Mutating a minibinder against an HPr phosphocarrier protein

The target was an HPr family phosphocarrier protein from Paenibacillaceae. Its site was a largely helical surface with a hydrophobic patch and a polar rim, and the binder was a helical miniprotein of 94 residues.

Target sequence: MQKTYQVMSMSGIHARPAQKIAEVAQKYAEEVHLVKGGQMYNAKSLLMILSMGVRYKEEITVIATGEGSELIINEIGNLLCNK

Starting binder sequence: GKAALRKIAEQFRPAVEEYVERKKKKKGDDDDEVVEDIYIIFEAFEDEVEAAAAADDDDDDADERLRRLFLRALEANFSPDGLREFRRALRRLR

Predicted complex (target, then binder):
């Protein structure tokens, strides 16, 4: 399952939002990935998220597989939208 | 190996501390955020180094990949001017 979100944080995905995304992804056994510009990043890796360079209004796709993937995607999507 | 990966993190720590100290001396609205951001990035790097070392895999490519990932994280989160001091410190690791 996947959903695409527009980043609404004026500073993009900097260290604090990245930390929260990784924490959410790490709570689940399912694989969770973020996609930017055709590149996949492991959402459980804080360092990978920090390396993405996500900017304000950029579109990020959240991919999760397995049972509960919709919940995981929605939680991470809320963080991407600065909610 | 494991010792080499951990040595890399130990070599970066003084550079991180020096950078933080210089930012504390230069007043600005985002000084506290910049200081916290560098610690979060460095801690994320240290965690990946320890996880790679714990995997009991002496993959020399792993330390180069982690070094590149850390540098990308710094570049993505800091201005070119803010990176000058870190680039100097990183050259001392070679």

On the target, L46, L47, M48 and L50 formed the patch, bordered by S45, S51 and G53, while I13, H14, A15, R16 and Q19 made up the rest of the site. All structures and outcomes here were computed rather than measured, with each effect coming from a comparison of predicted interfaces.

Helices 2 and 3 of the starting binder faced this site. Each design was made by mutating the parent, the best binder up to that point, and was compared with it. Its mutations were carried forward only if it became the new parent.

1. The first design carried L66D/N77Q. In helix 3, L66 had grazed target L47, and N77 had hydrogen bonded to the backbone of target L50. The pair was computed to be unfavorable. No reliable binding pose emerged. A charge beside a leucine may have been costly, or the longer glutamine may have misplaced the amide needed for the hydrogen bond.

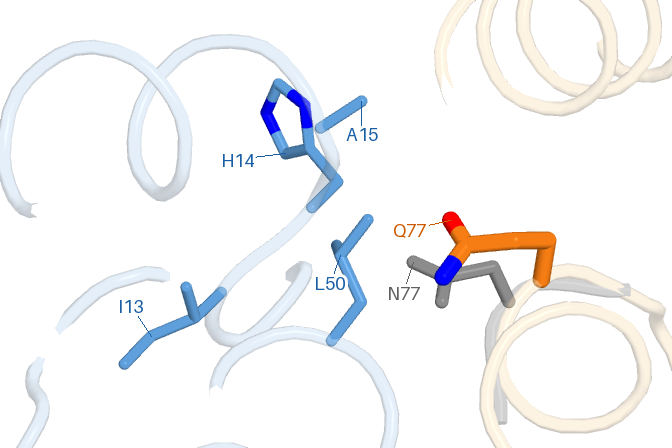
Binder N77Q near target I13, H14, A15 and L50, with the old side chain gray, the new one orange and target residues blue. Throughout, dashed lines are the polar contacts of just the one model drawn; the text counts only contacts that most of the models share.

2. I40G/L69Y/N77M changed both interface helices. I40 had rested against target A15 and Q19, L69 had covered target L47 and M48, and N77 had bonded to the backbone of target L50. Computed binding went down sharply, and the binder could not be placed with confidence. Removing one hydrophobic side chain, enlarging another and losing a hydrogen bonding amide could each have contributed.

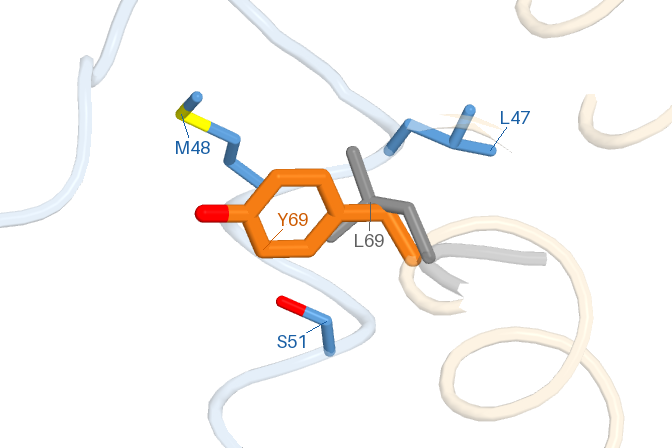
Binder L69Y with target L47, M48 and S51.

3. I40S/L69I/A73V altered I40, beside target A15 and Q19; L69, on target L47 and M48; and A73, against target L50. This design was far less likely to bind, by the model. Its pose was uncertain, but serine offers little nonpolar surface, and isoleucine and valine branch close to the backbone, which may have crowded helix 3 against the patch.

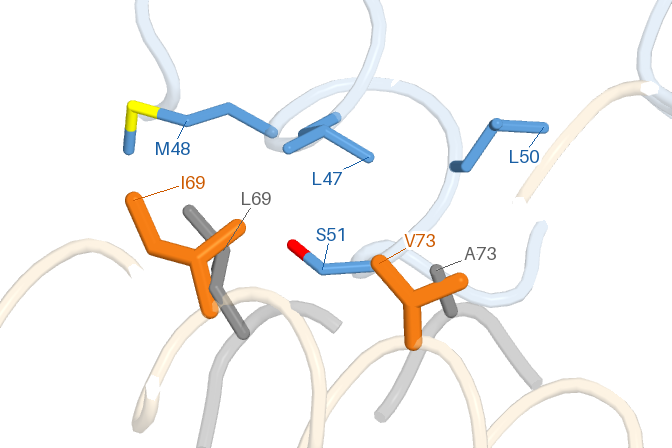
Binder L69I/A73V with target L47, M48, L50 and S51.

4. D60E/L66V made two conservative changes in helix 3, where D60 had no steady target contact and L66 only brushed target L47. Computed binding went up, and the design became the parent. E60 also lacked a steady contact, and V66 touched the same leucine just as lightly, so the contacts did not explain the gain.

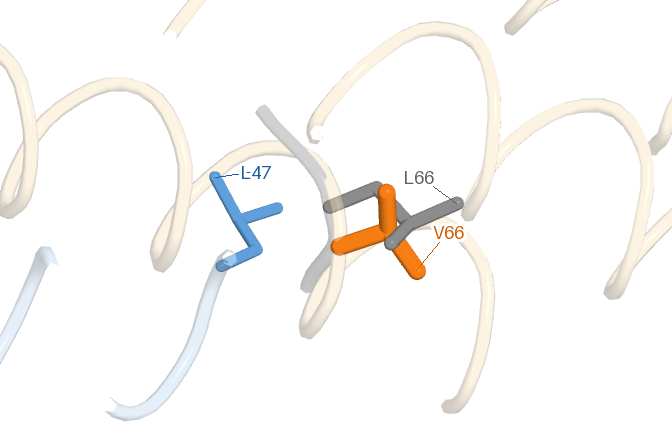
Binder L66V beside target L47.

5. Next came D37F/I40M/F70Y. In the parent, D37 and I40 both lay against target A15, and F70 skimmed target L47. The combination was computed to be strongly unfavorable, with no dependable pose. A phenyl ring and a longer methionine may have fitted poorly where helix 2 approached the small target alanine, although the added tyrosine hydroxyl could also have mattered.

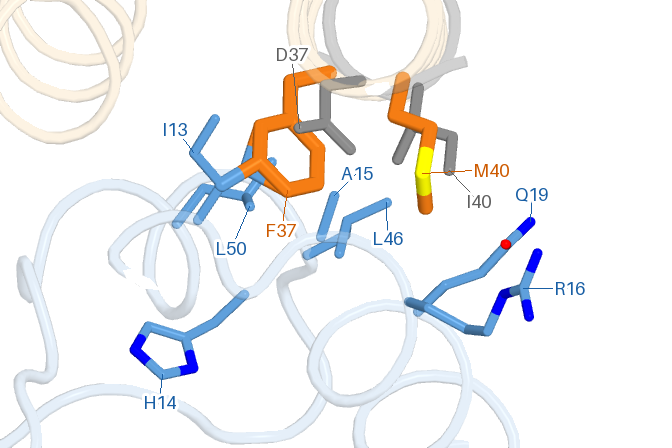
Binder D37F/I40M with target residues including A15, R16 and Q19.

6. I41V/A73P/A76S centered on target L50, which both I41 and A73 contacted; A76 lightly touched target L50, S51 and G53. The result was expected to be a much weaker binder. No clear complex was predicted. Proline lacks the backbone NH that a helix needs, so distortion of helix 3 was a plausible cause, though it was not tested alone.

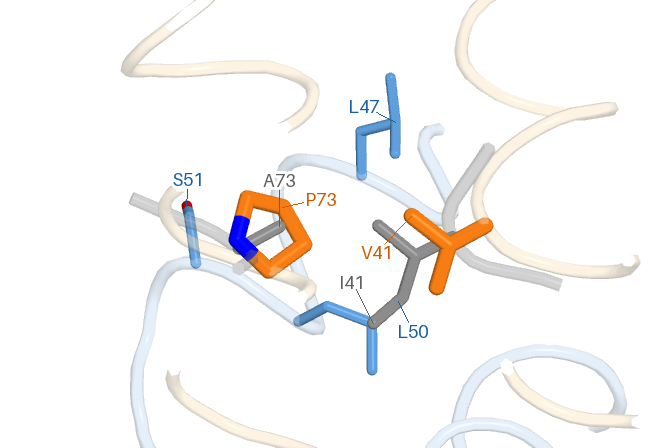
Binder I41V/A73P with target L47, L50 and S51.

7. E36R/E48S replaced two glutamates in helix 2. E36 had formed a salt bridge with target R16, while E48 had hydrogen bonded to target S45 and leaned on target L47. Computed binding went down. R36 put a positive charge near the target arginine, and the short S48 lost the hydrogen bond and scarcely reached the leucine. Binder F45 gained packing against target L47, apparently too little to compensate.

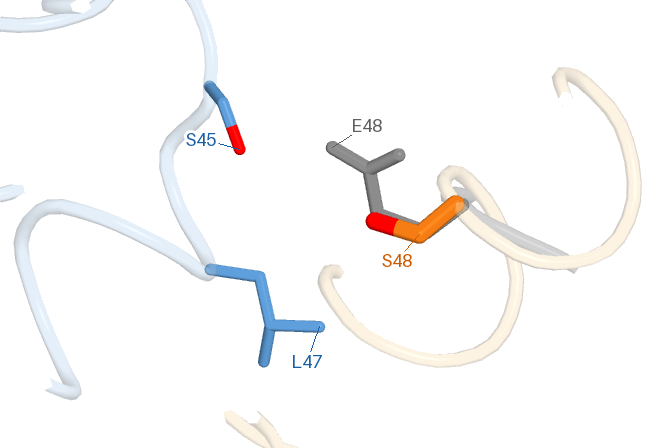
Binder E48S with target S45 and L47.

8. E33S/E36Y/V66I changed the salt bridge partner of target R16, along with E33 and V66, which grazed target H14 and L47 respectively. By the model, the design was less likely to bind. Neither S33 nor Y36 held a steady contact, and I66 remained marginal. Loss of the charge pair was the likeliest explanation.

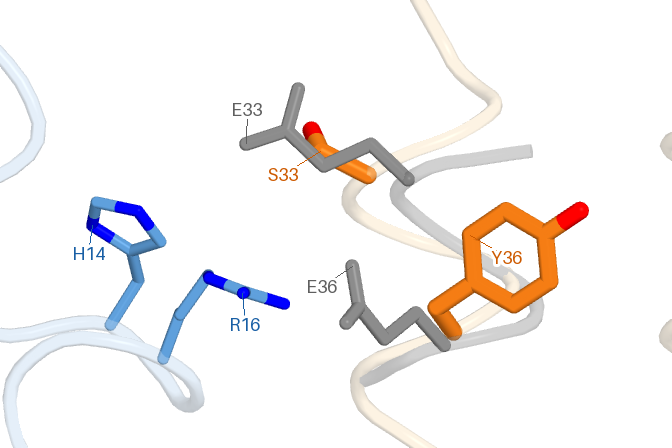
Binder E33S/E36Y with target H14 and R16.

9. V16A/F45L trimmed two hydrophobic residues. Binder V16, in helix 1, had no steady target contact, and F45 just reached target L47. The mutations were computed to be unfavorable. Neither new residue held on to the target. So small a change in contacts explained little, and poorer packing within the binder was another possibility.

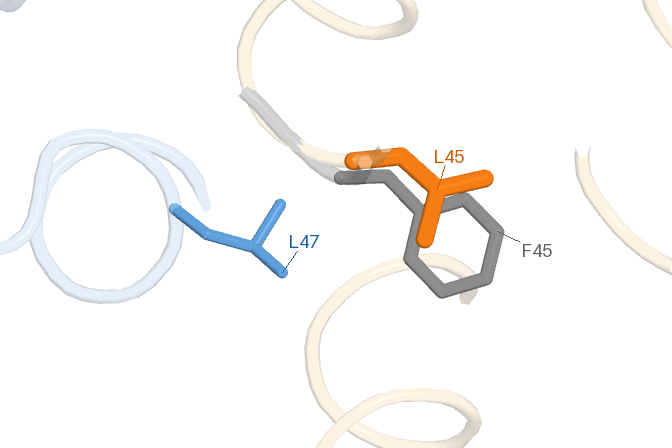
Binder F45L beside target L47.

10. I41L/R72H/A76W altered I41, against target L50; R72, against target S51; and A76, at the fringe of target L50, S51 and G53. Computed binding went down steeply, and the pose became unreliable. Tryptophan may have been too bulky for the alanine's place, but reshaping either of the two firmer contacts could also have hurt.

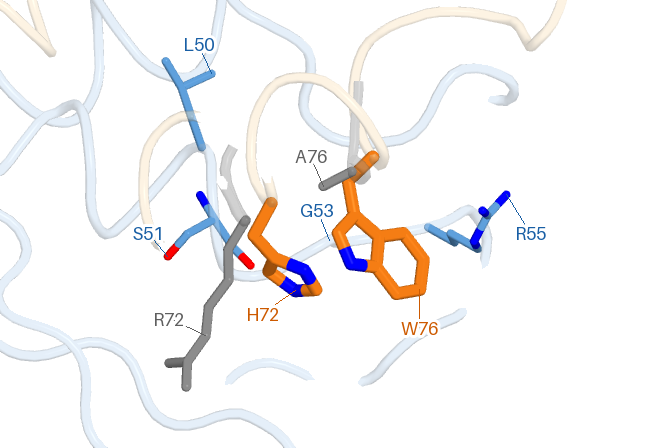
Binder R72H/A76W with target L50, S51, G53 and R55.

11. E36N/A44P/R72D followed. E36 had paired with target R16, A44 had nestled against target L46 and L47, and R72 had lain along target S51. The design was expected to be a far weaker binder and had no well-defined pose. Proline probably disturbed helix 2, while neutral asparagine could not form a salt bridge and aspartate lacked the reach of arginine.

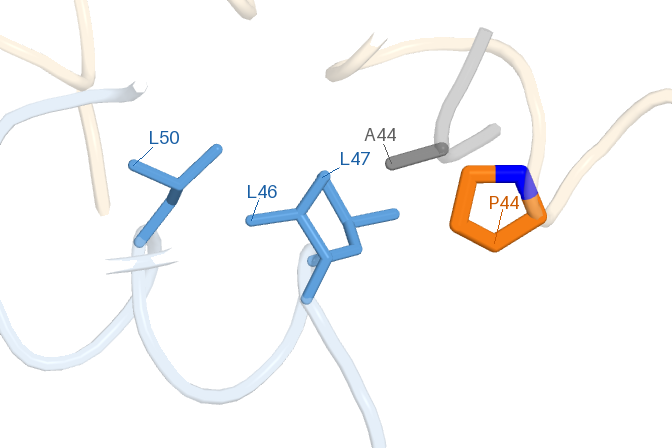
Binder A44P with target L46, L47 and L50.

12. In F45L/L69D/A76S, the main contact at stake was that of L69 with target L47 and M48. F45 had only brushed target L47, as A76 had target L50, S51 and G53. The set was computed to be unfavorable. D69 lay against target L47 and S51, L45 and S76 stayed peripheral, and binder N77 lost its hydrogen bond to the backbone of target L50. A carboxylate on the hydrophobic patch may have shifted helix 3.

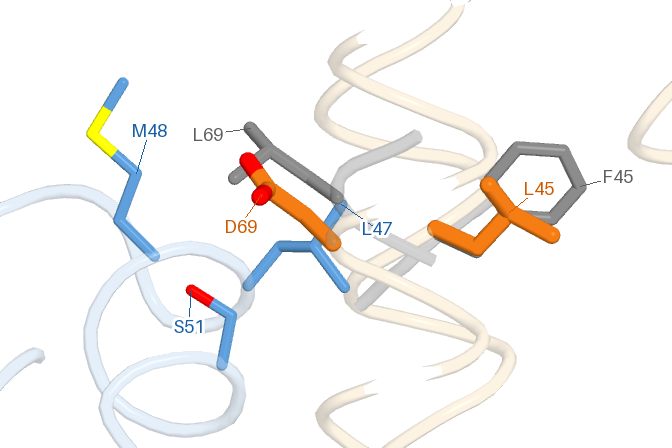
Binder F45L/L69D with target L47, M48 and S51.

13. F45L/D59G/F78L changed F45, at the edge of target L47, and two loop residues without steady target contacts. The design was more likely to bind, by the model, and became the parent. Contacts at these positions were essentially unchanged and did not account for the gain. Because F45L had also appeared in two unfavorable designs, the loop mutations may have helped, perhaps by easing the turns between helices.

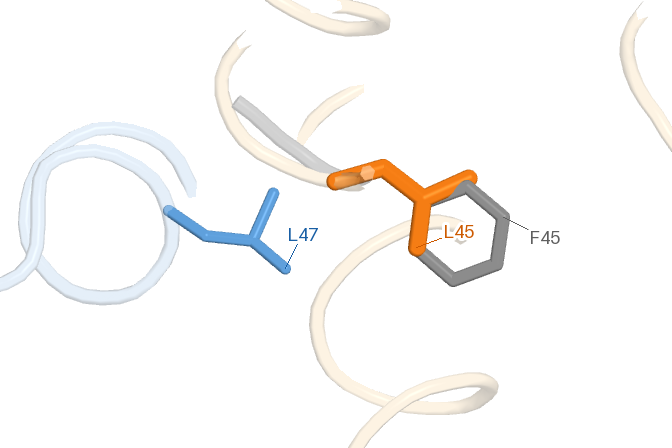
Binder F45L next to target L47.

14. I41V/L45Y/A76S modified I41, which pressed against target L50, and two light contacts, L45 with target L47 and A76 with target L50 and G53. Computed binding went down by a large margin. Yet V41 still met target L50, Y45 now packed against target L47, and S76 grazed target L50, S51 and G53. The contacts gave no clear reason, although valine may have filled its space less well, or the new hydroxyls may have been costly to bury.

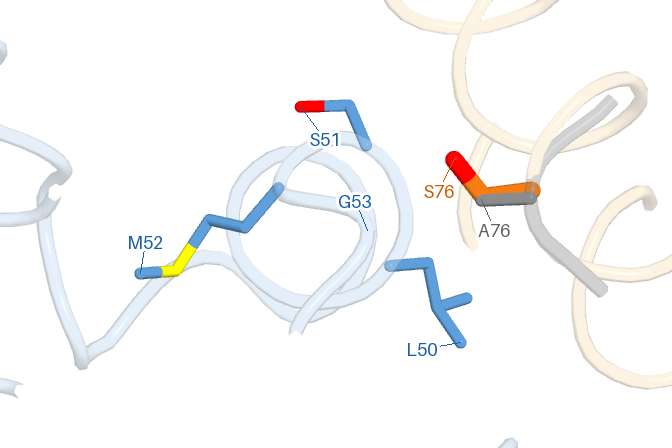
Binder A76S with target L50, S51, M52 and G53.

15. E36Y/I40F/R72T replaced E36, paired with target R16; I40, against target A15 and Q19; and R72, against target S51. This was expected to be a weaker binder. F40 and T72 kept the same partners, and binder A73 gained contact with target S51, but Y36 made no steady contact. As in design 8, the missing salt bridge was the probable cost.

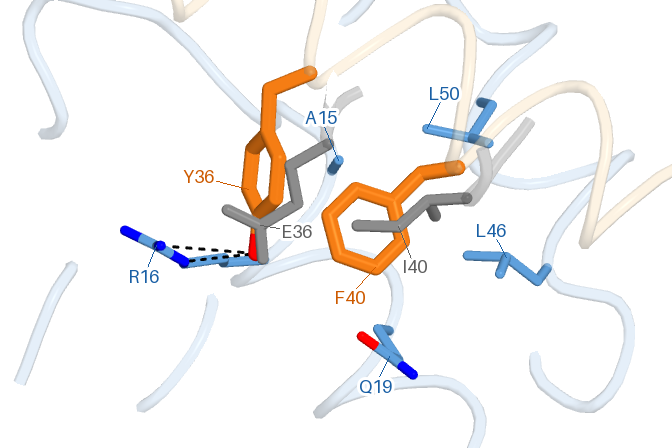
Binder E36Y/I40F with target A15, R16, Q19, L46 and L50.

16. E48K/R72L/A73D changed the charge at three positions. E48 had engaged target S45 and L47, R72 target S51, and A73 target L50. The mutations were computed to be highly unfavorable, leaving no trustworthy pose. An aspartate facing a leucine would be expensive to strip of water, and lysine may not have replaced the glutamate's hydrogen bond.

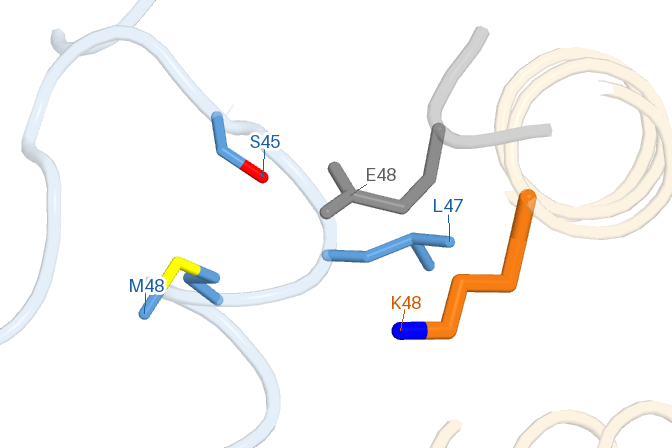
Binder E48K with target S45, L47 and M48.

17. V34A/A44G/D81E involved one interface residue, A44, which sat against target L46 and L47; V34 and D81 had no steady target contacts. The design was expected to be a stronger binder and became the parent. G44 barely reached the two leucines, and A34 and E81 stayed out of the interface. However, binder I40 and E43 gained packing against target L46, and E43 hydrogen bonded to target Q19. Removing the methyl group may have let helix 2 settle more snugly, although A44G was not tested alone.

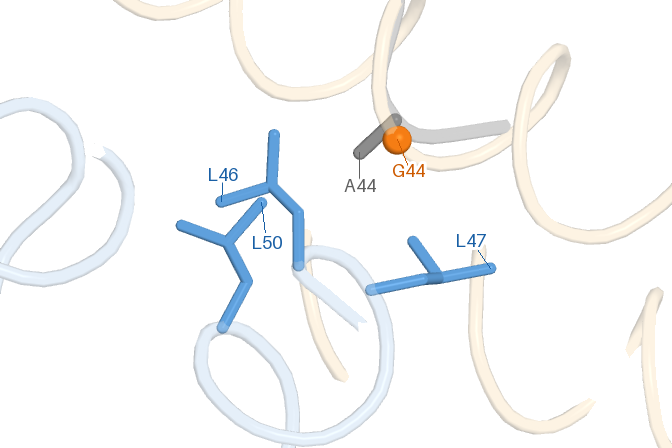
Binder A44G with target L46, L47 and L50.

18. I40F/L69Y/A73W introduced three aromatic side chains. I40 had contacted target A15, Q19 and L46, L69 target L47 and M48, and A73 target L50. By the model, the design was much less likely to bind, and its placement was unresolved. The rings probably overfilled the interface. Since F40 had kept its contacts in design 15, the helix 3 mutations were the stronger suspects.

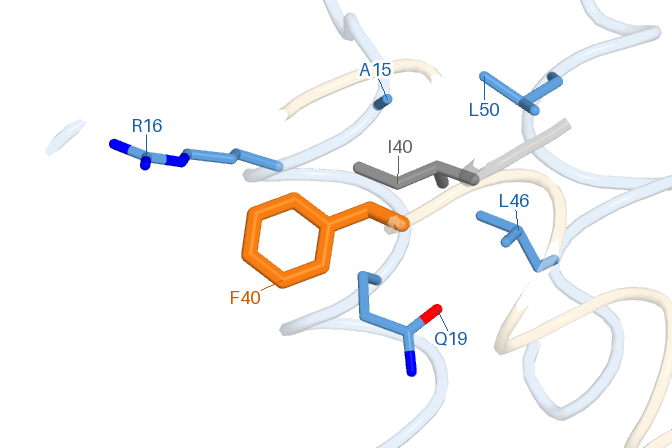
Binder I40F with target A15, R16, Q19, L46 and L50.

19. D37T/D61A/E64R replaced three acidic residues, of which only D37, against target A15, had a steady target contact. The combination was computed to be favorable and was kept. T37 still met that alanine, A61 and R64 made no steady contacts, and binder F70 lost its packing against target L47. Threonine may have suited a nonpolar neighbor better than aspartate did, or reducing the binder's dense negative charge may have helped.

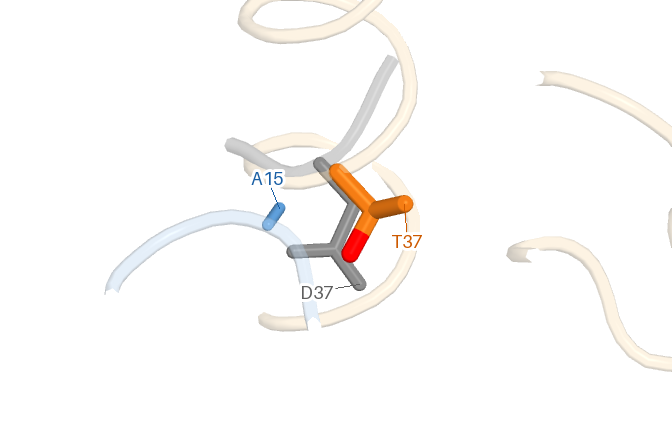
Binder D37T beside target A15.

Design 19 was the best overall and was expected to be a much stronger binder than the start. It had accumulated D60E/L66V, F45L/D59G/F78L, V34A/A44G/D81E and D37T/D61A/E64R.

Final binder sequence: GKAALRKIAEQFRPAVEEYVERKKKKKGDDDDEAVETIYIIFEGLEDEVEAAAAADDDGEAADRRVRRLFLRALEANLSPEGLREFRRALRRLR

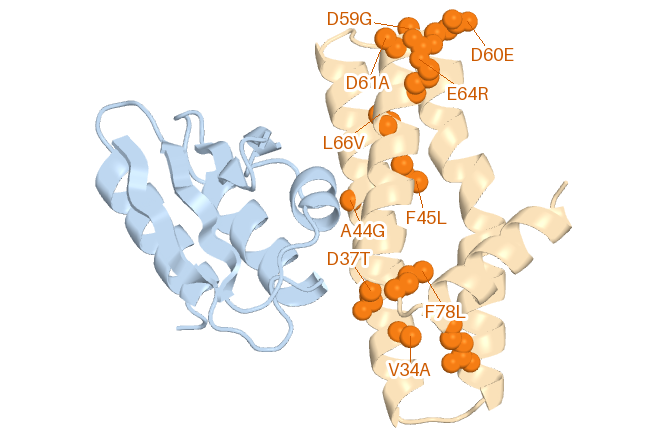
The final complex, with the target pale blue, the binder pale orange and side chains that differ from the start as orange spheres.

For this target, the predictions favored a closely fitted aliphatic center: binder I40 against target A15, Q19 and L46, I41 and the small A73 against target L50, and L69 across target L47 and M48. Around it they favored polar side chains of suitable reach and charge. Binder E36 paired with target R16, E43 and E48 hydrogen bonded to target Q19 and S45 respectively, R72 lay along target S51, and N77 bonded to the backbone of target L50. Smaller or less charged residues, namely T37, G44, L45 and V66, appeared in the favorable designs, but always alongside mutations outside the interface, so their individual value remained uncertain.

The predictions disfavored designs that removed the acid at binder position 36 or 48, put aspartate against the hydrophobic patch, placed proline in an interface helix, enlarged A73 or A76, or replaced I40, I41, L69, R72 or N77. These mutations, too, were tested only in combination. Overall, the model favored keeping the central side chains and polar anchors while adjusting the residues around them.